User: The target is the anti-sigma factor antagonist from Eubacteriales.

Target sequence: MNILKVKDKDCMTIALEGRLDTVTAPEMVETVKELDCKELVVDLEKLEYISSAGLRALLVCKKAADQCGASFCVKNPTQPVFEVMRMSGFDKVLTIQRD

Starting minibinder: GPPISARVESLERARETENFVVYRARVRLRVNGEEHEEELYVAVMKDEPGSLRNGYYTIFPAEPPEGSDLIELLELLLEAAEYVEAALAQ

Computed backbone of the complex, before any changes:
Amino acid sequence: MNILKVKDKDCMTIALEGRLDTVTAPEMVETVKELDCKELVVDLEKLEYISSAGLRALLVCKKAADQCGASFCVKNPTQPVFEVMRMSGFDKVLTIQRD
Amino acid sequence: GPPISARVESLERARETENFVVYRARVRLRVNGEEHEEELYVAVMKDEPGSLRNGYYTIFPAEPPEGSDLIELLELLLEAAEYVEAALAQ
Repeated sequence: MNILKVKDKDCMTIALEGRLDTVTAPEMVETVKELDCKELVVDLEKLEYISSAGLRALLVCKKAADQCGASFCVKNPTQPVFEVMRMSGFDKVLTIQRD
Repeated sequence: GPPISARVESLERARETENFVVYRARVRLRVNGEEHEEELYVAVMKDEPGSLRNGYYTIFPAEPPEGSDLIELLELLLEAAEYVEAALAQ
């Protein structure tokens, strides 16, 4: 899995590529340990798969944003990832933006 | 998180989507010494041979509550997910 972090002004964007699962989720969690921004965007355009551990990692990111007063959104999930998020109810608890 | 053990009591094919086969699982969980029976969906990604055994699946509640109760349930379930995954692999 590849993680790209880009900060532009007060917006942190974390772009993921590949698979977010039990093996890779700890790396994602590490990226938000010392979050300092007003907006956190997790870009899923290149994420092919997300497991339960990956969904948990997204909740950790949301909590980190809440703790530093940042807004949080998930951007452009791929079709299979969006399906899983809908089926699990994550679309009702996270802001999902699609372009 | 808290110690959990899990046993899968049944696994039935519930539906199929473009990318997943979705099973309904009845699971007996033991959480802090108390037993609970839960009904879960297990979404297994297609075109991944041995997906259950290889951990290419997502587990979520069959009847999710709304709002903040959903967040709390998802946090608990996803914290338990590795134990449920281990039970499903057997």

Model: All structures and binding outcomes here are computed by a model, not measured.

User: The first round is F60L, on binder strand 4, where phenylalanine packs on target M87 and S88. Quick sanity check: predicted gain, loss, or wash?

Model: Loss. L60 touches target G89 instead, and binder R15 loses target M87. Leucine probably cannot cover the patch as the ring does.

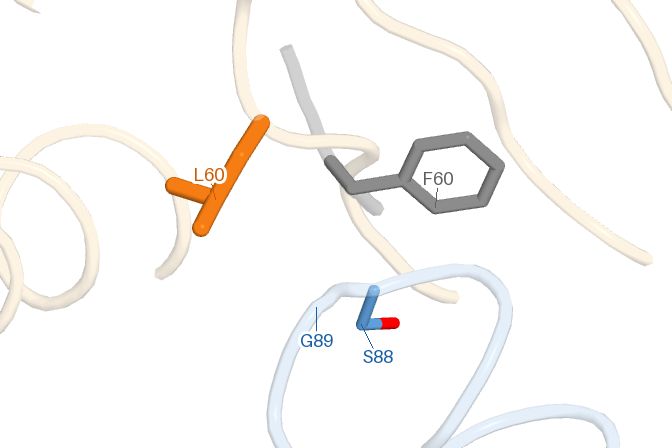
F60L by target S88 and G89, with the old binder overlaid on the new pose, the old side chain gray, the new one orange and target residues blue. Here and below, any dashes link polar atoms that lie close in one sampled model; the text follows the consensus of the predictions, so the two can differ.

User: Binder E75, on helix 1, forms a salt bridge with target K63. Does predicted binding rise after E75M?

Model: No, it stays about flat, so E75 remains. Methionine packs on target R56 and L59, while binder E72 takes over the bridge, which may compensate.

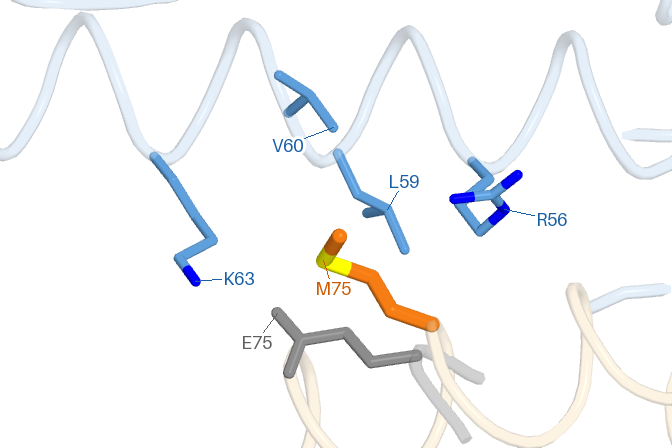
E75M with target R56, L59, V60 and K63.

User: Binder F20, on strand 2, rests against target P80, E83, V84 and M87. With F20L, would binding suffer?

Model: No, it is predicted to improve, and this design becomes the incumbent. L20 keeps only target E83 and V84, but binder F60 now reaches V84 too. The smaller side chain may let its neighbours settle closer.

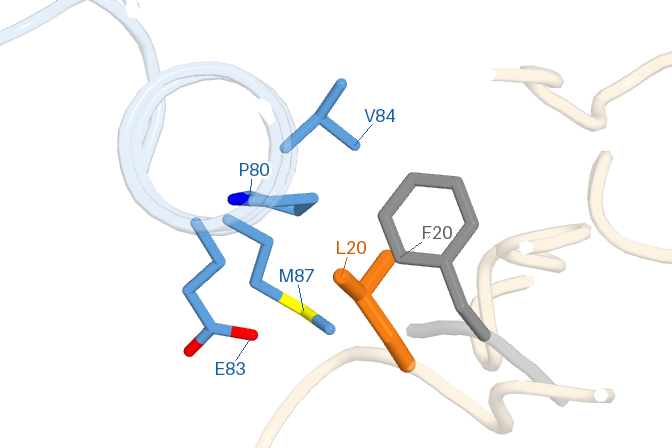
F20L with target P80, E83, V84 and M87.

User: Binder loop residue G55 makes a backbone hydrogen bond to target Y49. How would you describe the impact of G55Y?

Model: Strongly negative, the model predicts. Tyrosine finds no steady contact, and binder N19 loses its hydrogen bond to target E83. The loop may need glycine's small size or backbone freedom.

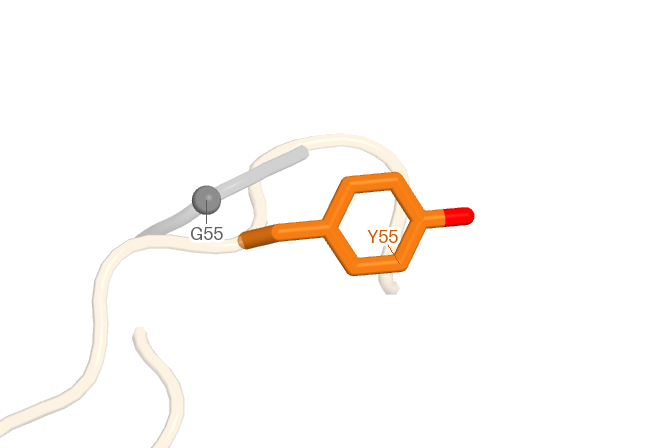
G55Y, with no target residue close enough to draw.

User: Binder Y83, on helix 1, has no steady target contact. Is Y83A a predicted gain, loss, or wash?

Model: Loss. Alanine makes no steady contact either, yet binder I71 lets go of target K62 and K63. Perhaps tyrosine helps position the helix from within the binder.

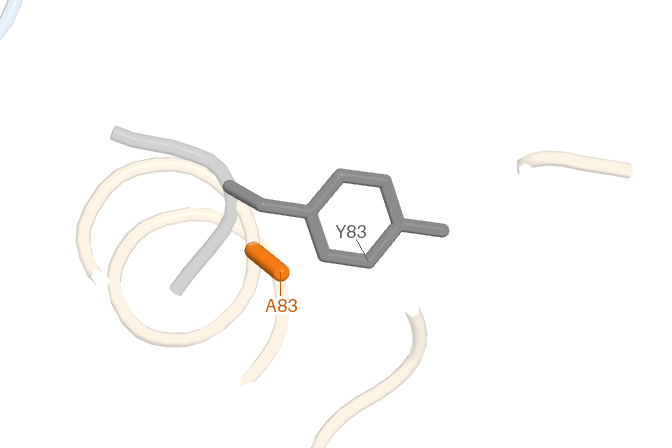
Y83A, with no target residue in range.

User: Binder F60 now packs on target V84, M87 and S88. Determine whether modelled binding rises after F60M.

Model: No, it falls sharply. Methionine only grazes target M87 and S88. As with leucine, being hydrophobic seems insufficient without the broad, rigid ring.

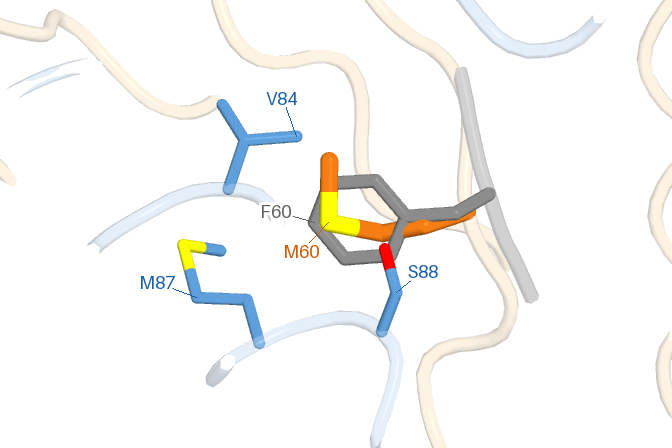
F60M with target V84, M87 and S88.

User: Binder E85, on helix 1, packs on target S52 and hydrogen-bonds to its side chain and backbone. Would E85Y hurt binding?

Model: Yes, binding is expected to suffer. Tyrosine makes no steady contact, and the pose shifts. The carboxylate probably anchors the binder at the start of a target helix, where backbone NH groups need partners.

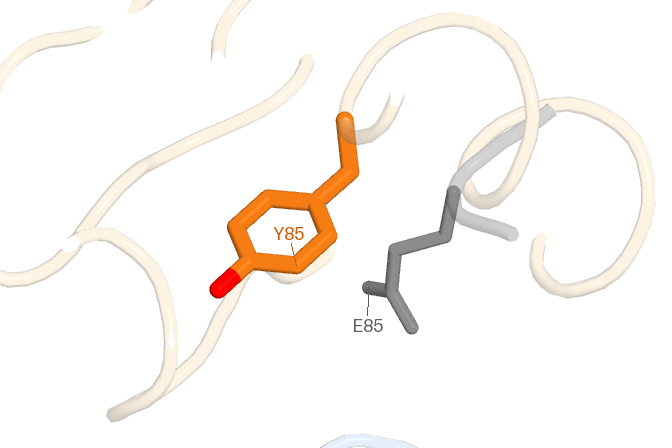
E85Y, with the old binder overlaid on the new pose and no target residue in range.

User: Binder I59, on strand 4, makes a backbone hydrogen bond to target S52. What is the impact of I59V?

Model: Positive, by the prediction, so V59 joins L20 in the incumbent. The backbone bond persists, while binder Y56 loses a hydrogen bond to target R19. Valine suits strands, but the contacts do not explain the gain.

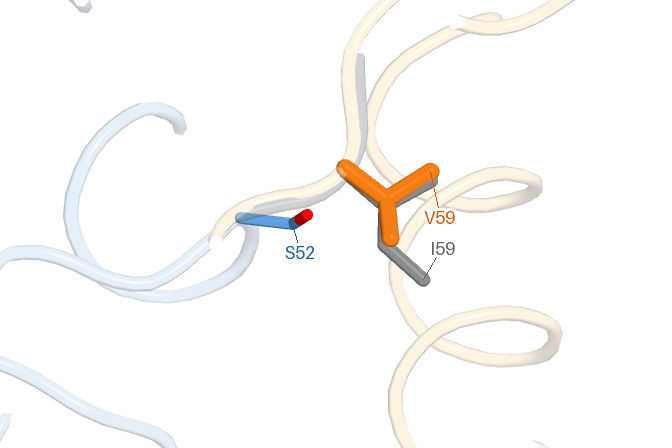
I59V with target S52.

User: In this incumbent, binder G55 makes its backbone hydrogen bond to target R19. G55Y here: predicted gain, loss, or wash?

Model: A large loss. This time tyrosine packs on target Y49, I50 and V84, but binder N19 again loses its bond to target E83. Whether or not the ring finds a surface, replacing glycine seems to disturb the wider fit.

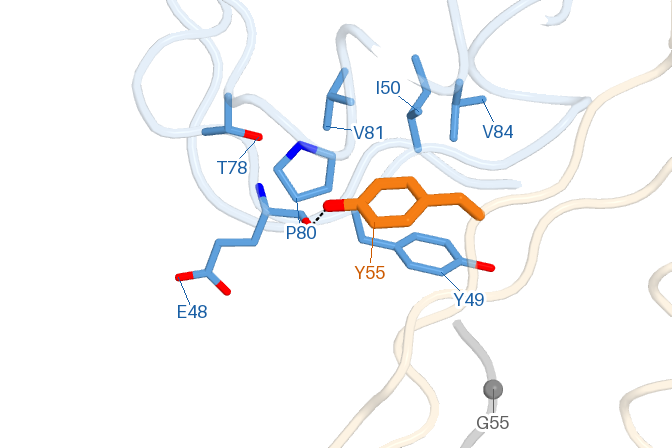
G55Y near target Y49, I50 and V84, with the old binder overlaid on the new pose.

User: Binder L74, on helix 1, sits against target L59, F90 and V93. Does predicted binding rise after L74I?

Model: No, it falls. Isoleucine touches the same residues, though binder Y41 loses target M87. The contacts say little about why; branching near the backbone may suit the helix less well.

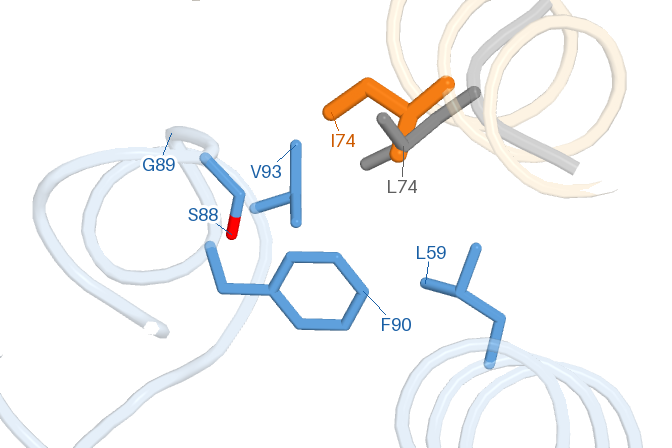
L74I with target L59, F90 and V93.

User: Binder Y57, on strand 4, makes a backbone hydrogen bond to target Y49. If Y57R were made, would binding suffer?

Model: Yes, badly, according to the model. Arginine holds no steady contact, and binder G55 loses its bond to target R19. Tyrosine may support the strand's shape, keeping its backbone aligned with the target's.

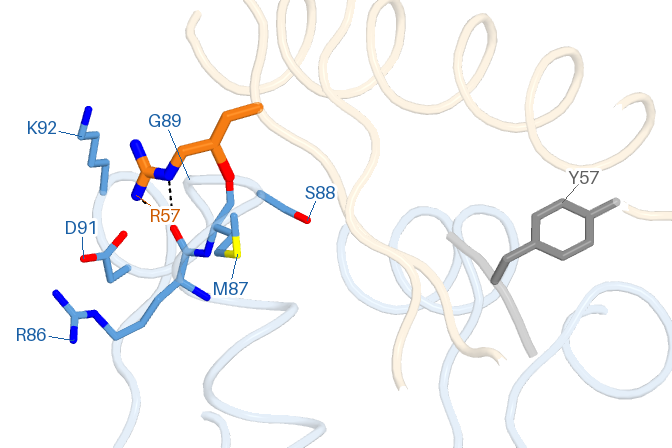
Y57R near target R86, M87 and S88, with the old binder overlaid on the new pose.

User: Binder L78, on helix 1, packs on target L55, R56 and F90. How would you describe the effect of L78V?

Model: The prediction is strongly negative. Valine touches target S52 and R56 but misses L55 and F90. It is probably too short to reach that hydrophobic surface.

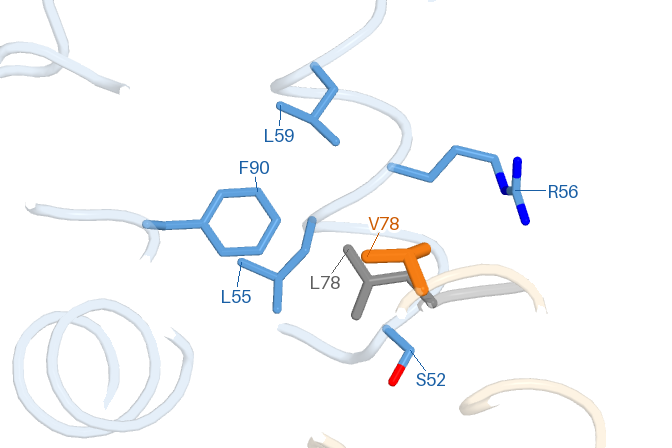
L78V with target S52, L55, R56 and F90.

User: Binder Y41, on strand 3, leans on target M87. Quick check on Y41S: predicted gain, loss, or wash?

Model: Wash, so the incumbent keeps Y41. Serine has no steady contact, but binder L20 picks up target M87, perhaps covering for the missing ring.

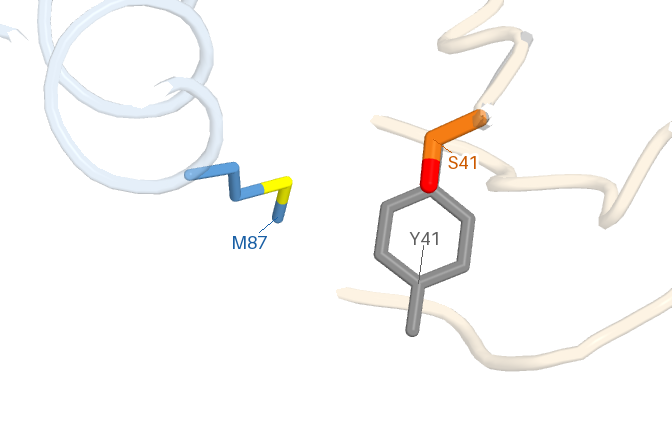
Y41S with target M87.

User: Back to binder L78, against target L55, R56 and F90. Does modelled binding rise after L78Q?

Model: No, it drops steeply. Glutamine packs on target A53 instead. It has the length valine lacks, but is polar, so the site seems to need both reach and hydrophobicity.

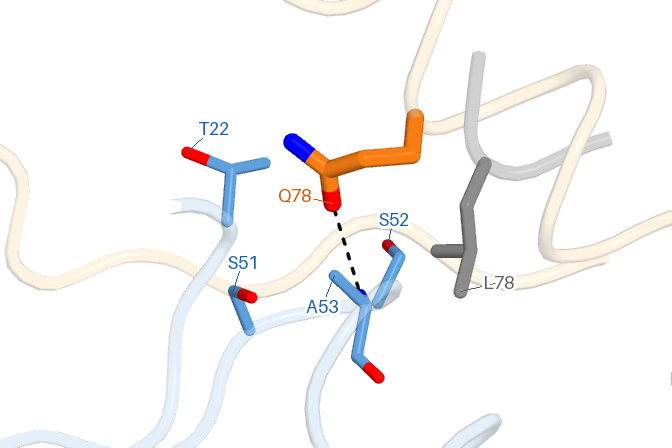
L78Q near target S52 and A53, with the old binder overlaid on the new pose.

User: Binder M45, on strand 3, packs on target Y49 and P80. Would binding suffer with M45A?

Model: Yes, it is predicted to weaken. Alanine loses target Y49 and only brushes P80, probably leaving a gap that methionine fills.

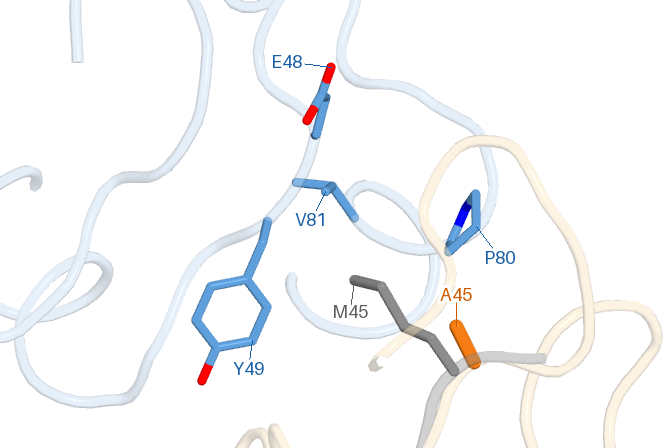
M45A with target Y49 and P80.

User: Binder E82, on helix 1, packs on target S52 and A53 and forms a salt bridge with R56. What is the impact of E82D?

Model: Negative, the model suggests. Aspartate hydrogen-bonds to target T22 and makes a backbone bond with S52, but the bridge disappears and binder L74 loses target L59 and F90. The charge is unchanged, so length probably matters.

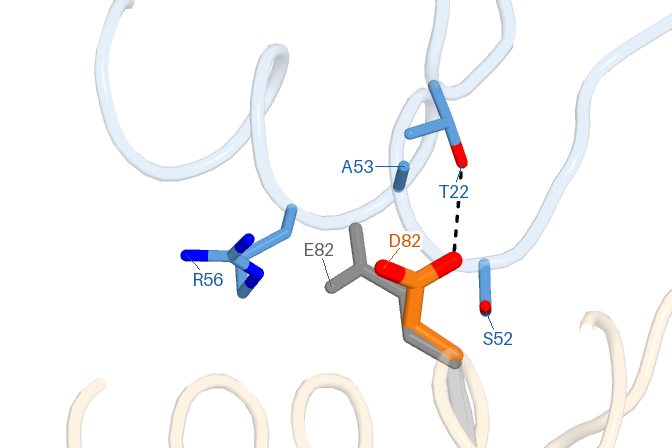
E82D with target T22, S52, A53 and R56.

User: Binder E85 packs on target S51 and S52 and hydrogen-bonds to S52. Is E85L a predicted gain, loss, or wash?

Model: A large loss. Leucine, like tyrosine, makes no steady contact. Neither can reproduce the carboxylate's hydrogen bonds, which supports its role as a polar anchor.

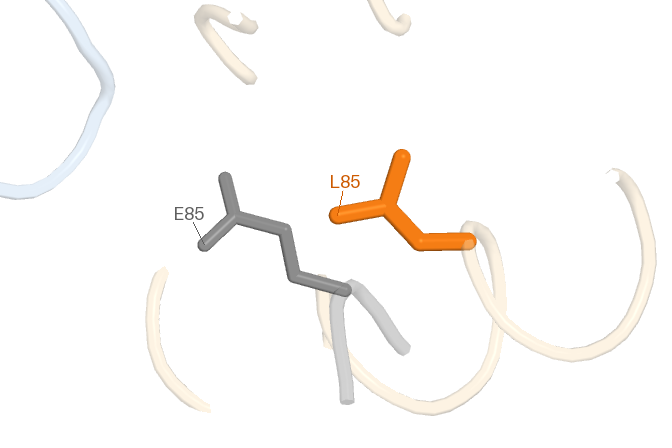
E85L, with the old binder overlaid on the new pose and no target residue in range.

User: Which design comes out best overall?

Model: The incumbent carrying the mutations F20L and I59V. It is predicted to bind far better than the starting design, with a confidently modelled interface.

Final sequence: GPPISARVESLERARETENLVVYRARVRLRVNGEEHEEELYVAVMKDEPGSLRNGYYTVFPAEPPEGSDLIELLELLLEAAEYVEAALAQ

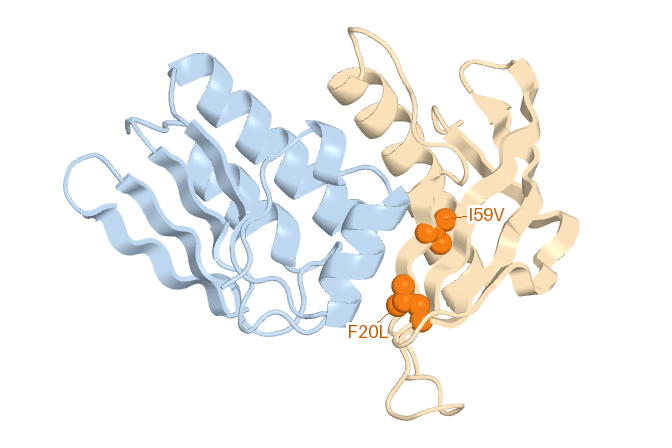
The final complex, with the target pale blue, the binder pale orange and the side chains that differ from the start as orange spheres.

User: What does this target want from a binder?

Model: The predictions favor a strand that hydrogen-bonds along target Y49 to S52, through binder Y57, T58 and V59, with glycine at 55 just before it. Binder 60 does best with phenylalanine against target V84, M87 and S88, and binder 45 with methionine's reach to target Y49 and P80. Slightly smaller hydrophobic side chains are preferred at binder 20 and 59: leucine and valine.

On the binder's helix, the predictions favor leucines at 74 and 78 against the hydrophobic surface around target F90. They also favor glutamates at 82, to reach target R56, and at 85, to hydrogen-bond with target S52. Binder Y83 is worth keeping despite its lack of steady target contact, whereas 41 tolerates serine and 75 methionine.

They argue against bulk at binder 55, arginine at 57, losing the ring at 60, isoleucine at 74, short or polar side chains at 78, a shorter acid at 82, and hydrophobic replacements at 85.